The target is a DUF4314 domain-containing protein from the Parcubacteria group.

Target sequence: MPTFLSDVPWEKLRVGQKVRSVLGNIGIITKLFMDRGEPTIEIRWEGIEHSSVIYHYWGEHIIFEEKL

Starting antibody Fv, numbered sequentially along each chain: VH: QVQLQQSGAELMKPGASVKISCKATGYTFTDYHMAWVKQRPGHGLEWIGEINPKNGAANYNEKFKGKATFTADTSSNTAYMQLSSLTSEDSAVYYCARRRKGQPSLAYWGQGTTLTVSS VL: DIQMTQTTSSLSASLGDRVTISCRASQDIVGFLNWYQQKPDGTVKLLIYYAIFLQSGVPSRFSGSGSGTDYSLTISNLEQEDIATYFCQQSFSRPPTFGGGTKLEIK

In silico complex, binder last:
Amino acid sequence: MPTFLSDVPWEKLRVGQKVRSVLGNIGIITKLFMDRGEPTIEIRWEGIEHSSVIYHYWGEHIIFEEKL
Amino acid sequence: QVQLQQSGAELMKPGASVKISCKATGYTFTDYHMAWVKQRPGHGLEWIGEINPKNGAANYNEKFKGKATFTADTSSNTAYMQLSSLTSEDSAVYYCARRRKGQPSLAYWGQGTTLTVSS
Amino acid sequence: DIQMTQTTSSLSASLGDRVTISCRASQDIVGFLNWYQQKPDGTVKLLIYYAIFLQSGVPSRFSGSGSGTDYSLTISNLEQEDIATYFCQQSFSRPPTFGGGTKLEIK
């Protein structure tokens, strides 16, 4: 069973960690920051020009590829 | 049986403020963020933002900062959106919508509240 | 903000037809795409999430497809109750944004 990004405790996330979309795209966490108190994540997707910026709690459909 | 019941239509003058309510039944109110969406003819649908009812934390679309303010009352299972300094640009139908568990897609919607701002 | 474009603003079809509604993103959104149905009375439902997954309670004649910048909603065996406006929405990056909608009419 995969670990979803939203299920990883915020304090355990680090820049450079790998993620994967449920459709198979590979991404890397490039930024972790608080936006007005809300944990926020920037992800660079391999082969994709633009990064995504999402709230941590949106990450149910993003698979965390690292061991905790 | 998730249901979101919104308050009734509002007719307001420019410069006023209005507060729209969204009463939730059929689920644990504090377990899900509540989103707010604006629909205006010719401008489609716009996500205004969302609130976590558990702690009151709100995330706003930058376009609506200073215009919209979200609150939630856990004793009545009711979310509120206040719109300030009303102009004709604020005339729209406003929806509350509960997210699908664990993602930003909006699974359950209220019936909509029509706001008319006219001089 | 990511712009979502539904170039067909209105579309007519006959009962029993297969209808495809298109949505294009201003950038690759990696399949983070939802579809909503708005009935004439204003009632809104989620149909498809993450480009291809059918929301609970939605008839199997609805399906989603696409990747990258180009996404589609297909309605097979069109029924009278499918008269509605259909909106796509990206959830790749905040703020989530909607397409302009495609109004489906039955002739």

All structures and binding effects described here are computed, not measured.

How is binding predicted to respond to heavy arginine 99 to methionine together with light arginine 94 to tyrosine?

Unfavourably: modelled binding suffers relative to the starting design, which remains the reference. Light Arg94 forms a salt bridge with target Asp35, makes a backbone hydrogen bond with Val53 and lies against Tyr55 and Trp58. Tyrosine keeps only the Trp58 contact. Heavy residue 99 moves from target Tyr57 to Trp58, and heavy Glu50 loses its hydrogen bonds to both. These losses may explain the decline, though neither edit is tested alone.

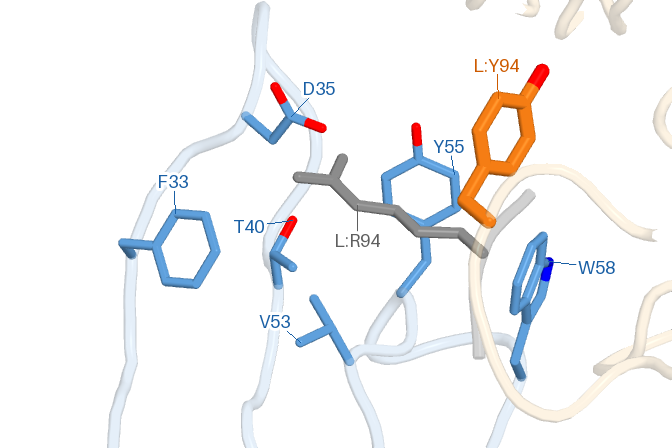
Light arginine 94 (gray) to tyrosine (orange), with target residues including Asp35, Val53, Tyr55 and Trp58 in blue. Dashes in these pictures mark polar contacts in a single prediction; some don't hold up in repeat predictions, and the text doesn't count them.

Is the heavy asparagine 59 to phenylalanine variant predicted to bind better than, worse than or the same as the reference?

About the same, so the edit is dropped. The ring keeps asparagine's contacts with target Glu38 and Tyr55 and also reaches Asp35 and Arg36. However, heavy Glu50 loses its hydrogen bond to target Trp58, and gains and losses plausibly cancel.

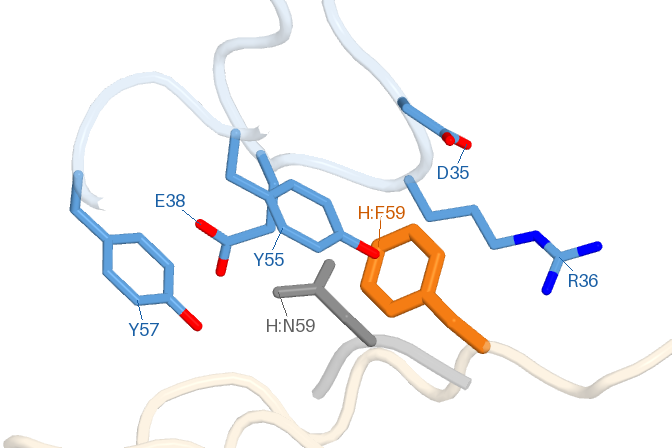
Heavy asparagine 59 to phenylalanine, with target Asp35, Arg36, Glu38 and Tyr55.

How does the light valine 30 to phenylalanine variant compare with the reference in predicted affinity?

It falls far short. Light Val30 nestles against target Asn25 and Trp45, whereas the variant cannot be placed reliably on the target. A ring may be too large here, but there are no dependable contacts to confirm that.

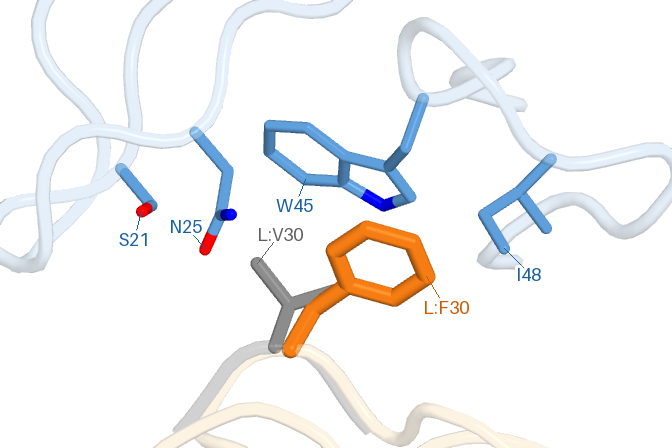
Light valine 30 to phenylalanine, with target Asn25, Trp45 and Ile48.

Would heavy arginine 99 to valine plus light phenylalanine 92 to tyrosine strengthen the modelled grip?

No, predicted binding stays roughly where it is, and the reference stands. Light Tyr92 preserves the ring's contacts with target Trp45, Ser51 and Ser52 and adds a hydrogen bond to the His50 backbone. Heavy Val99 touches target Trp58 instead of Tyr57, and heavy Glu50 again loses its bonds to both, possibly offsetting the gain.

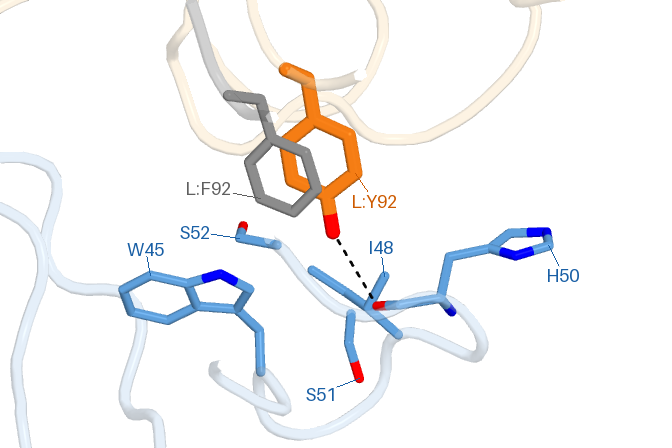
Light phenylalanine 92 to tyrosine, with target Trp45, His50, Ser51 and Ser52.

What is the expected effect of light tyrosine 49 to serine combined with light phenylalanine 92 to arginine?

Unfavourable: predicted binding declines. The short serine gives up this framework position's contact with target His61. Light Arg92 hydrogen-bonds to the backbone of target Ser51 but no longer meets Trp45. Either loss of aromatic packing could be responsible.

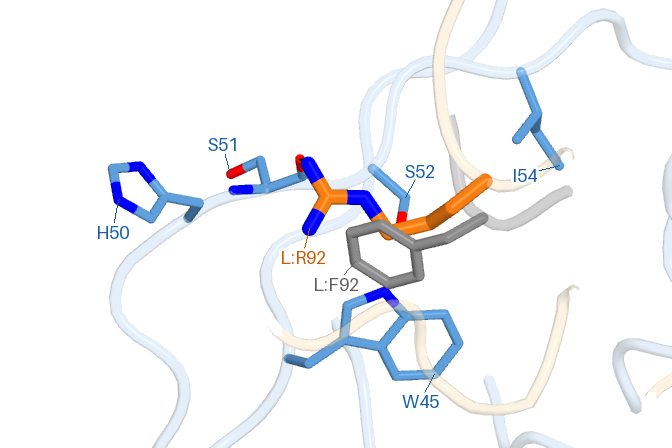
Light phenylalanine 92 to arginine, with target Trp45, Ser51 and Ser52.

Does light phenylalanine 92 to tryptophan leave computed binding better, worse or the same?

Worse. Phenylalanine fits against target Trp45, Ser51 and Ser52, and the larger indole may crowd them. This is only an inference, since the variant's placement is uncertain.

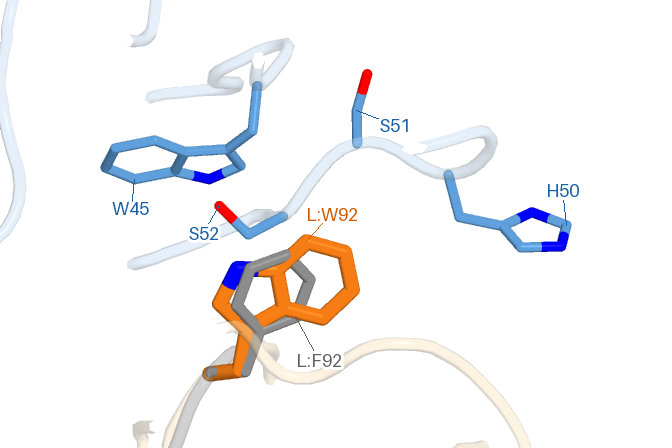
Light phenylalanine 92 to tryptophan, with target Trp45, His50, Ser51 and Ser52.

Where does a variant with light phenylalanine 32 to histidine and light tyrosine 50 to tryptophan stand in predicted affinity?

Far below the reference. Light Phe32 rests on target Trp45 and Ile62, while light Tyr50 hydrogen-bonds to target Ser21 and the Val22 backbone and touches Leu23 and His61. A more polar ring at the first site or a bulkier one at the second could upset this fit, but the variant yields no trustworthy structure to tell which.

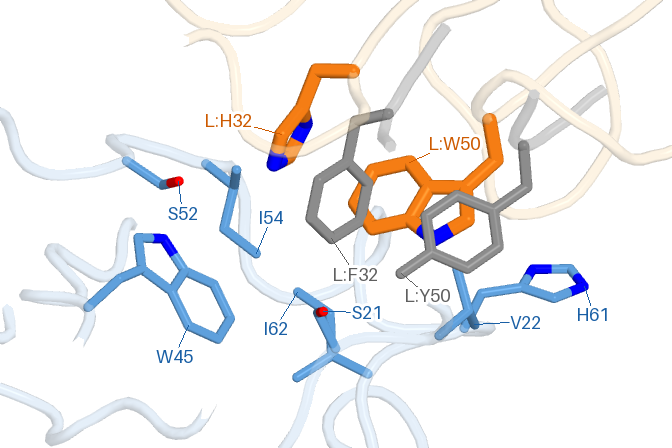
Light tyrosine 50 to tryptophan and light phenylalanine 32 to histidine, with target Ser21, Val22, Trp45 and His61.

Would light arginine 94 to glutamate tighten the binder's predicted hold?

Yes, modelled binding strengthens, and this variant becomes the reference. The charge reversal trades a salt bridge with target Asp35 for one with neighbouring Arg36, giving up this position's contacts with Val53, Tyr55 and Trp58. The binder also shifts, moving heavy His33 from target Tyr57 to Tyr55, so the benefit may reflect the new placement as well as the new charge pair.

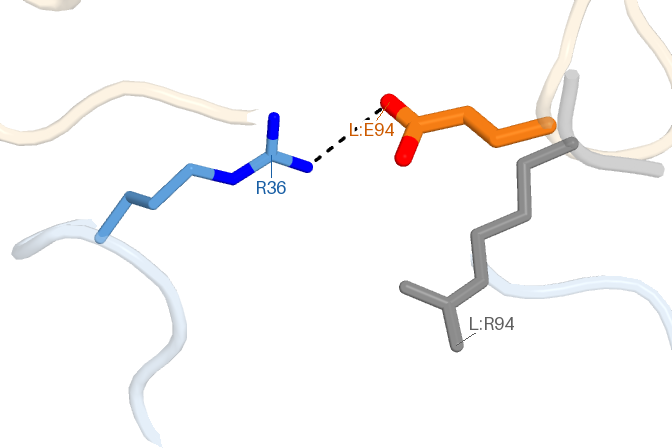
Light arginine 94 to glutamate, with target Arg36 and the previous binder overlaid on the new pose.

What do heavy arginine 100 to glycine and light glutamate 94 to threonine together do to predicted binding?

They improve it, and both are carried forward. Heavy residue 100 loses its salt bridge with target Glu60, and light residue 94 loses its bridge with target Arg36. In exchange, light Thr94 restores the backbone hydrogen bond with target Val53 and sits against Tyr55 and Trp58. The binder shifts again, and heavy Glu50 regains its bond to target Tyr57. Compact threonine may suit this aromatic patch, although the glycine could also contribute.

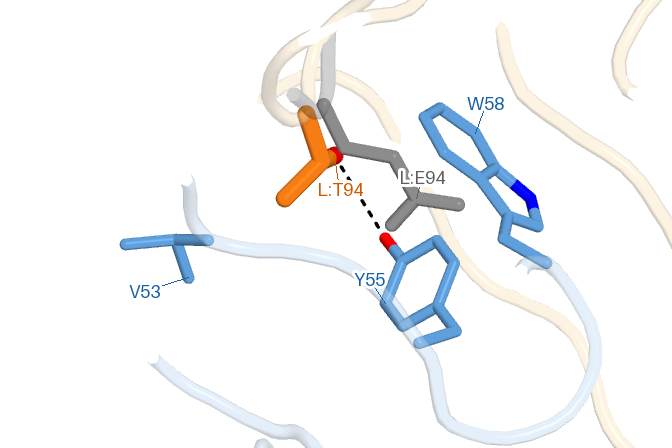
Light glutamate 94 to threonine, with target Val53, Tyr55 and Trp58 and the previous binder overlaid on the new pose.

With heavy glycine 102 to arginine and light phenylalanine 92 to glycine, is expected binding better, worse or unchanged?

Better, and the pair joins the reference. Heavy Gly102 only grazes the target, whereas arginine reaches target Phe4, forms a salt bridge with Asp7 and hydrogen-bonds with Glu60. Light Gly92 sheds the ring's packing but bonds through its backbone to target Ser52. The arginine's reach is a plausible source of the gain, though this variant cannot separate the two edits.

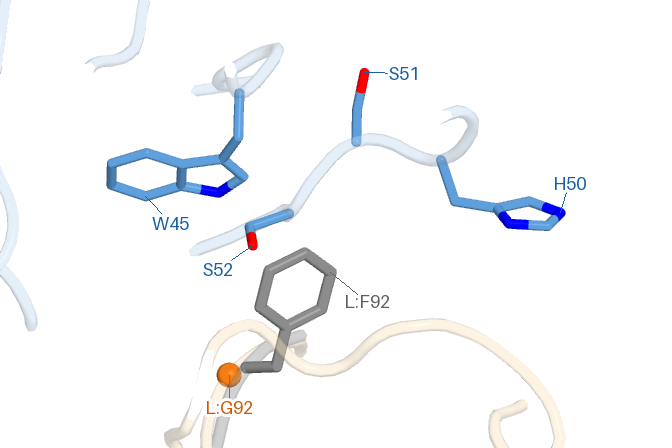
Light phenylalanine 92 to glycine, with target Trp45, His50, Ser51 and Ser52.

How does predicted affinity compare with the reference after light tyrosine 50 to lysine and light serine 93 to threonine?

It is far lower. In the reference, light Tyr50 touches target Val22 and His61 and hydrogen-bonds to both the side chain and backbone of His61. Lysine retains only the Val22 contact. Light Thr93 keeps serine's bond to the target Val53 backbone, so losing the tyrosine seems the likelier cause.

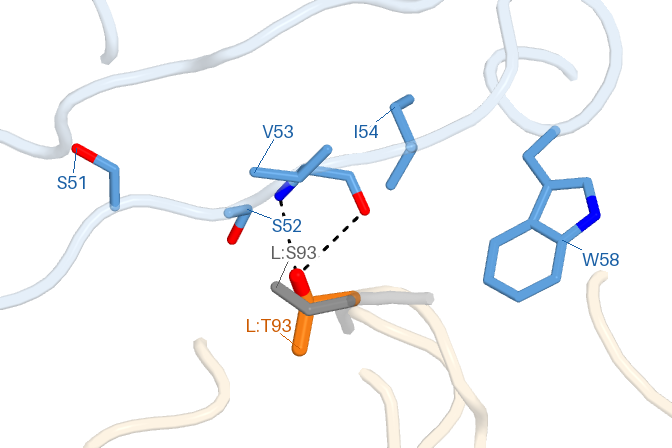
Light serine 93 to threonine, with target Ser52, Val53 and Ile54.

Would heavy arginine 102 to lysine give a firmer computed grip?

No, it greatly weakens the predicted grip. Despite keeping the positive charge, lysine loses the salt bridge with target Asp7 and the hydrogen bonds with Glu60, and merely brushes Phe4. Arginine's flat guanidinium group, with its several hydrogen-bond donors, probably supplies what charge alone cannot.

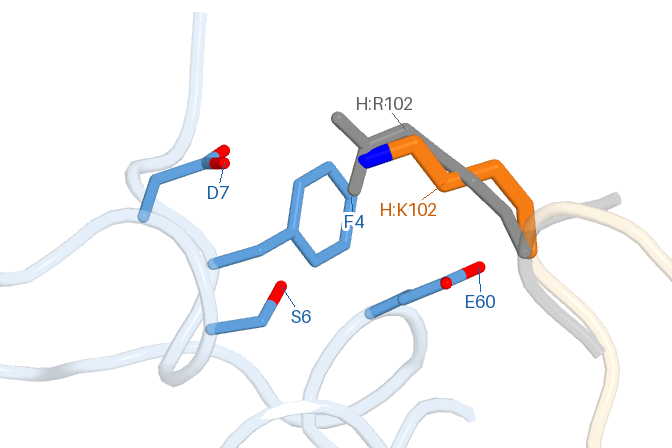
Heavy arginine 102 to lysine, with target Phe4, Asp7 and Glu60.

How would you characterise the modelled effect of heavy arginine 99 to asparagine with light phenylalanine 32 to lysine?

Strongly unfavourable for predicted binding. In the reference, heavy Arg99 lies against target Trp58, and light Phe32 against target Trp45 and His61. Shortening one side chain and replacing the other's ring with a charge could strip packing from both tryptophans, but the variant's structure is too uncertain to show this.

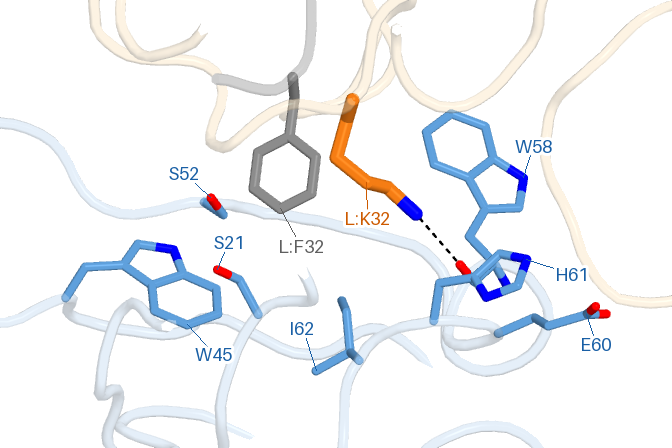
Light phenylalanine 32 to lysine, with target Trp45, His61 and Ile62.

Is a variant carrying light aspartate 28 to glycine and light serine 93 to glycine expected to bind better, worse or about as well?

Far worse. Light residue 28 swaps packing against target Ile48 for a backbone hydrogen bond to His50, and light residue 93 loses its bond to the target Val53 backbone. The bonds from light Tyr50 to target His61 and from light Gly92 to target Ser52 also disappear. Two extra glycines may leave the loops too flexible.

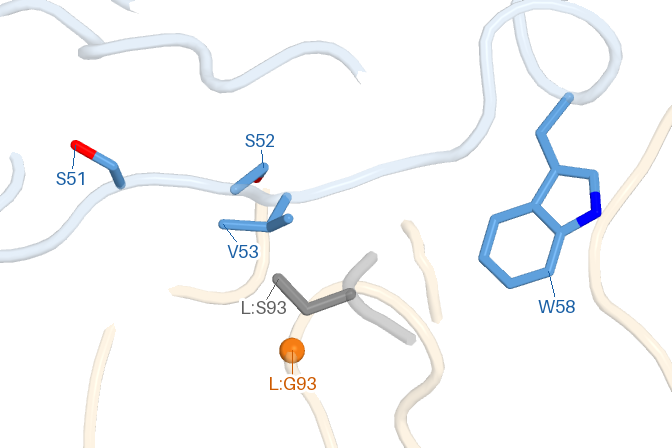
Light serine 93 to glycine, with target Ser51, Ser52, Val53 and Trp58.

How does the heavy asparagine 59 to tyrosine variant measure up in predicted affinity?

It trails the reference by a wide margin. Heavy Asn59 now hydrogen-bonds to target Glu38 and Tyr57. Tyrosine still touches Glu38 and Tyr55 but makes neither bond, and heavy Glu50 loses its bond to target Trp58. The earlier phenylalanine may have been tolerated because asparagine in that reference had no such bonds to lose.

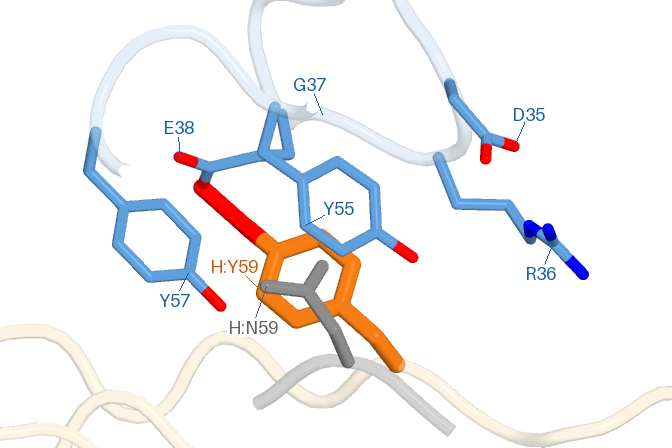
Heavy asparagine 59 to tyrosine, with target Glu38, Tyr55 and Tyr57.

The best design overall carries heavy arginine 100 to glycine, heavy glycine 102 to arginine, light phenylalanine 92 to glycine and light arginine 94 to threonine, the last by way of glutamate. It is predicted to bind far better than the start, with a confidently modelled interface.

Final sequence: VH: QVQLQQSGAELMKPGASVKISCKATGYTFTDYHMAWVKQRPGHGLEWIGEINPKNGAANYNEKFKGKATFTADTSSNTAYMQLSSLTSEDSAVYYCARRGKRQPSLAYWGQGTTLTVSS VL: DIQMTQTTSSLSASLGDRVTISCRASQDIVGFLNWYQQKPDGTVKLLIYYAIFLQSGVPSRFSGSGSGTDYSLTISNLEQEDIATYFCQQSGSTPPTFGGGTKLEIK

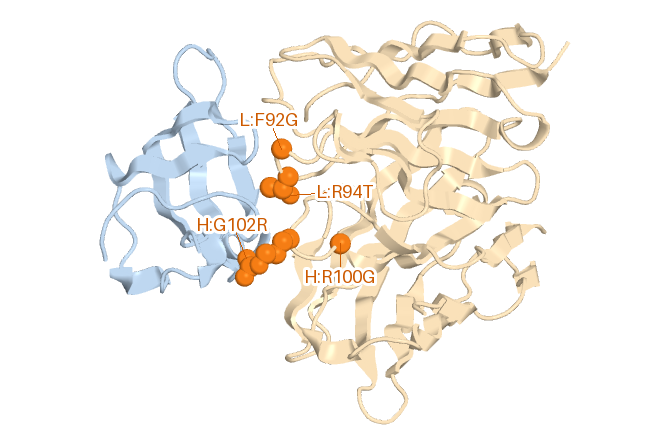
The final complex, with the target pale blue, the binder pale orange and side chains that differ from the start as orange spheres.

On the heavy chain, the predictions favour arginine at 102 to engage target Phe4, Asp7 and Glu60. They also favour polar hydrogen-bonding side chains at heavy 50 and 59, where glutamate meets target Tyr57 and Trp58 and asparagine meets Glu38 and Tyr57. Heavy His33 and Arg99 pack against those same two target rings.

On the light chain, they favour compact valine at 30 and aromatic phenylalanine at 32 beside target Trp45, and tyrosine at 50 for packing and hydrogen bonding at target His61. The small light residues Gly92, Ser93 and Thr94 hydrogen-bond along the target strand from Ser52 to Tyr55. Light Gly92 and Thr94 are supported only alongside their partner edits, heavy Arg102 and Gly100 respectively.

The predictions argue against lysine at heavy 102, tyrosine at heavy 59, phenylalanine at light 30 and tryptophan at light 92. Less directly, paired edits warn against replacing light Phe32 or Tyr50, or putting glycine at both light 28 and 93.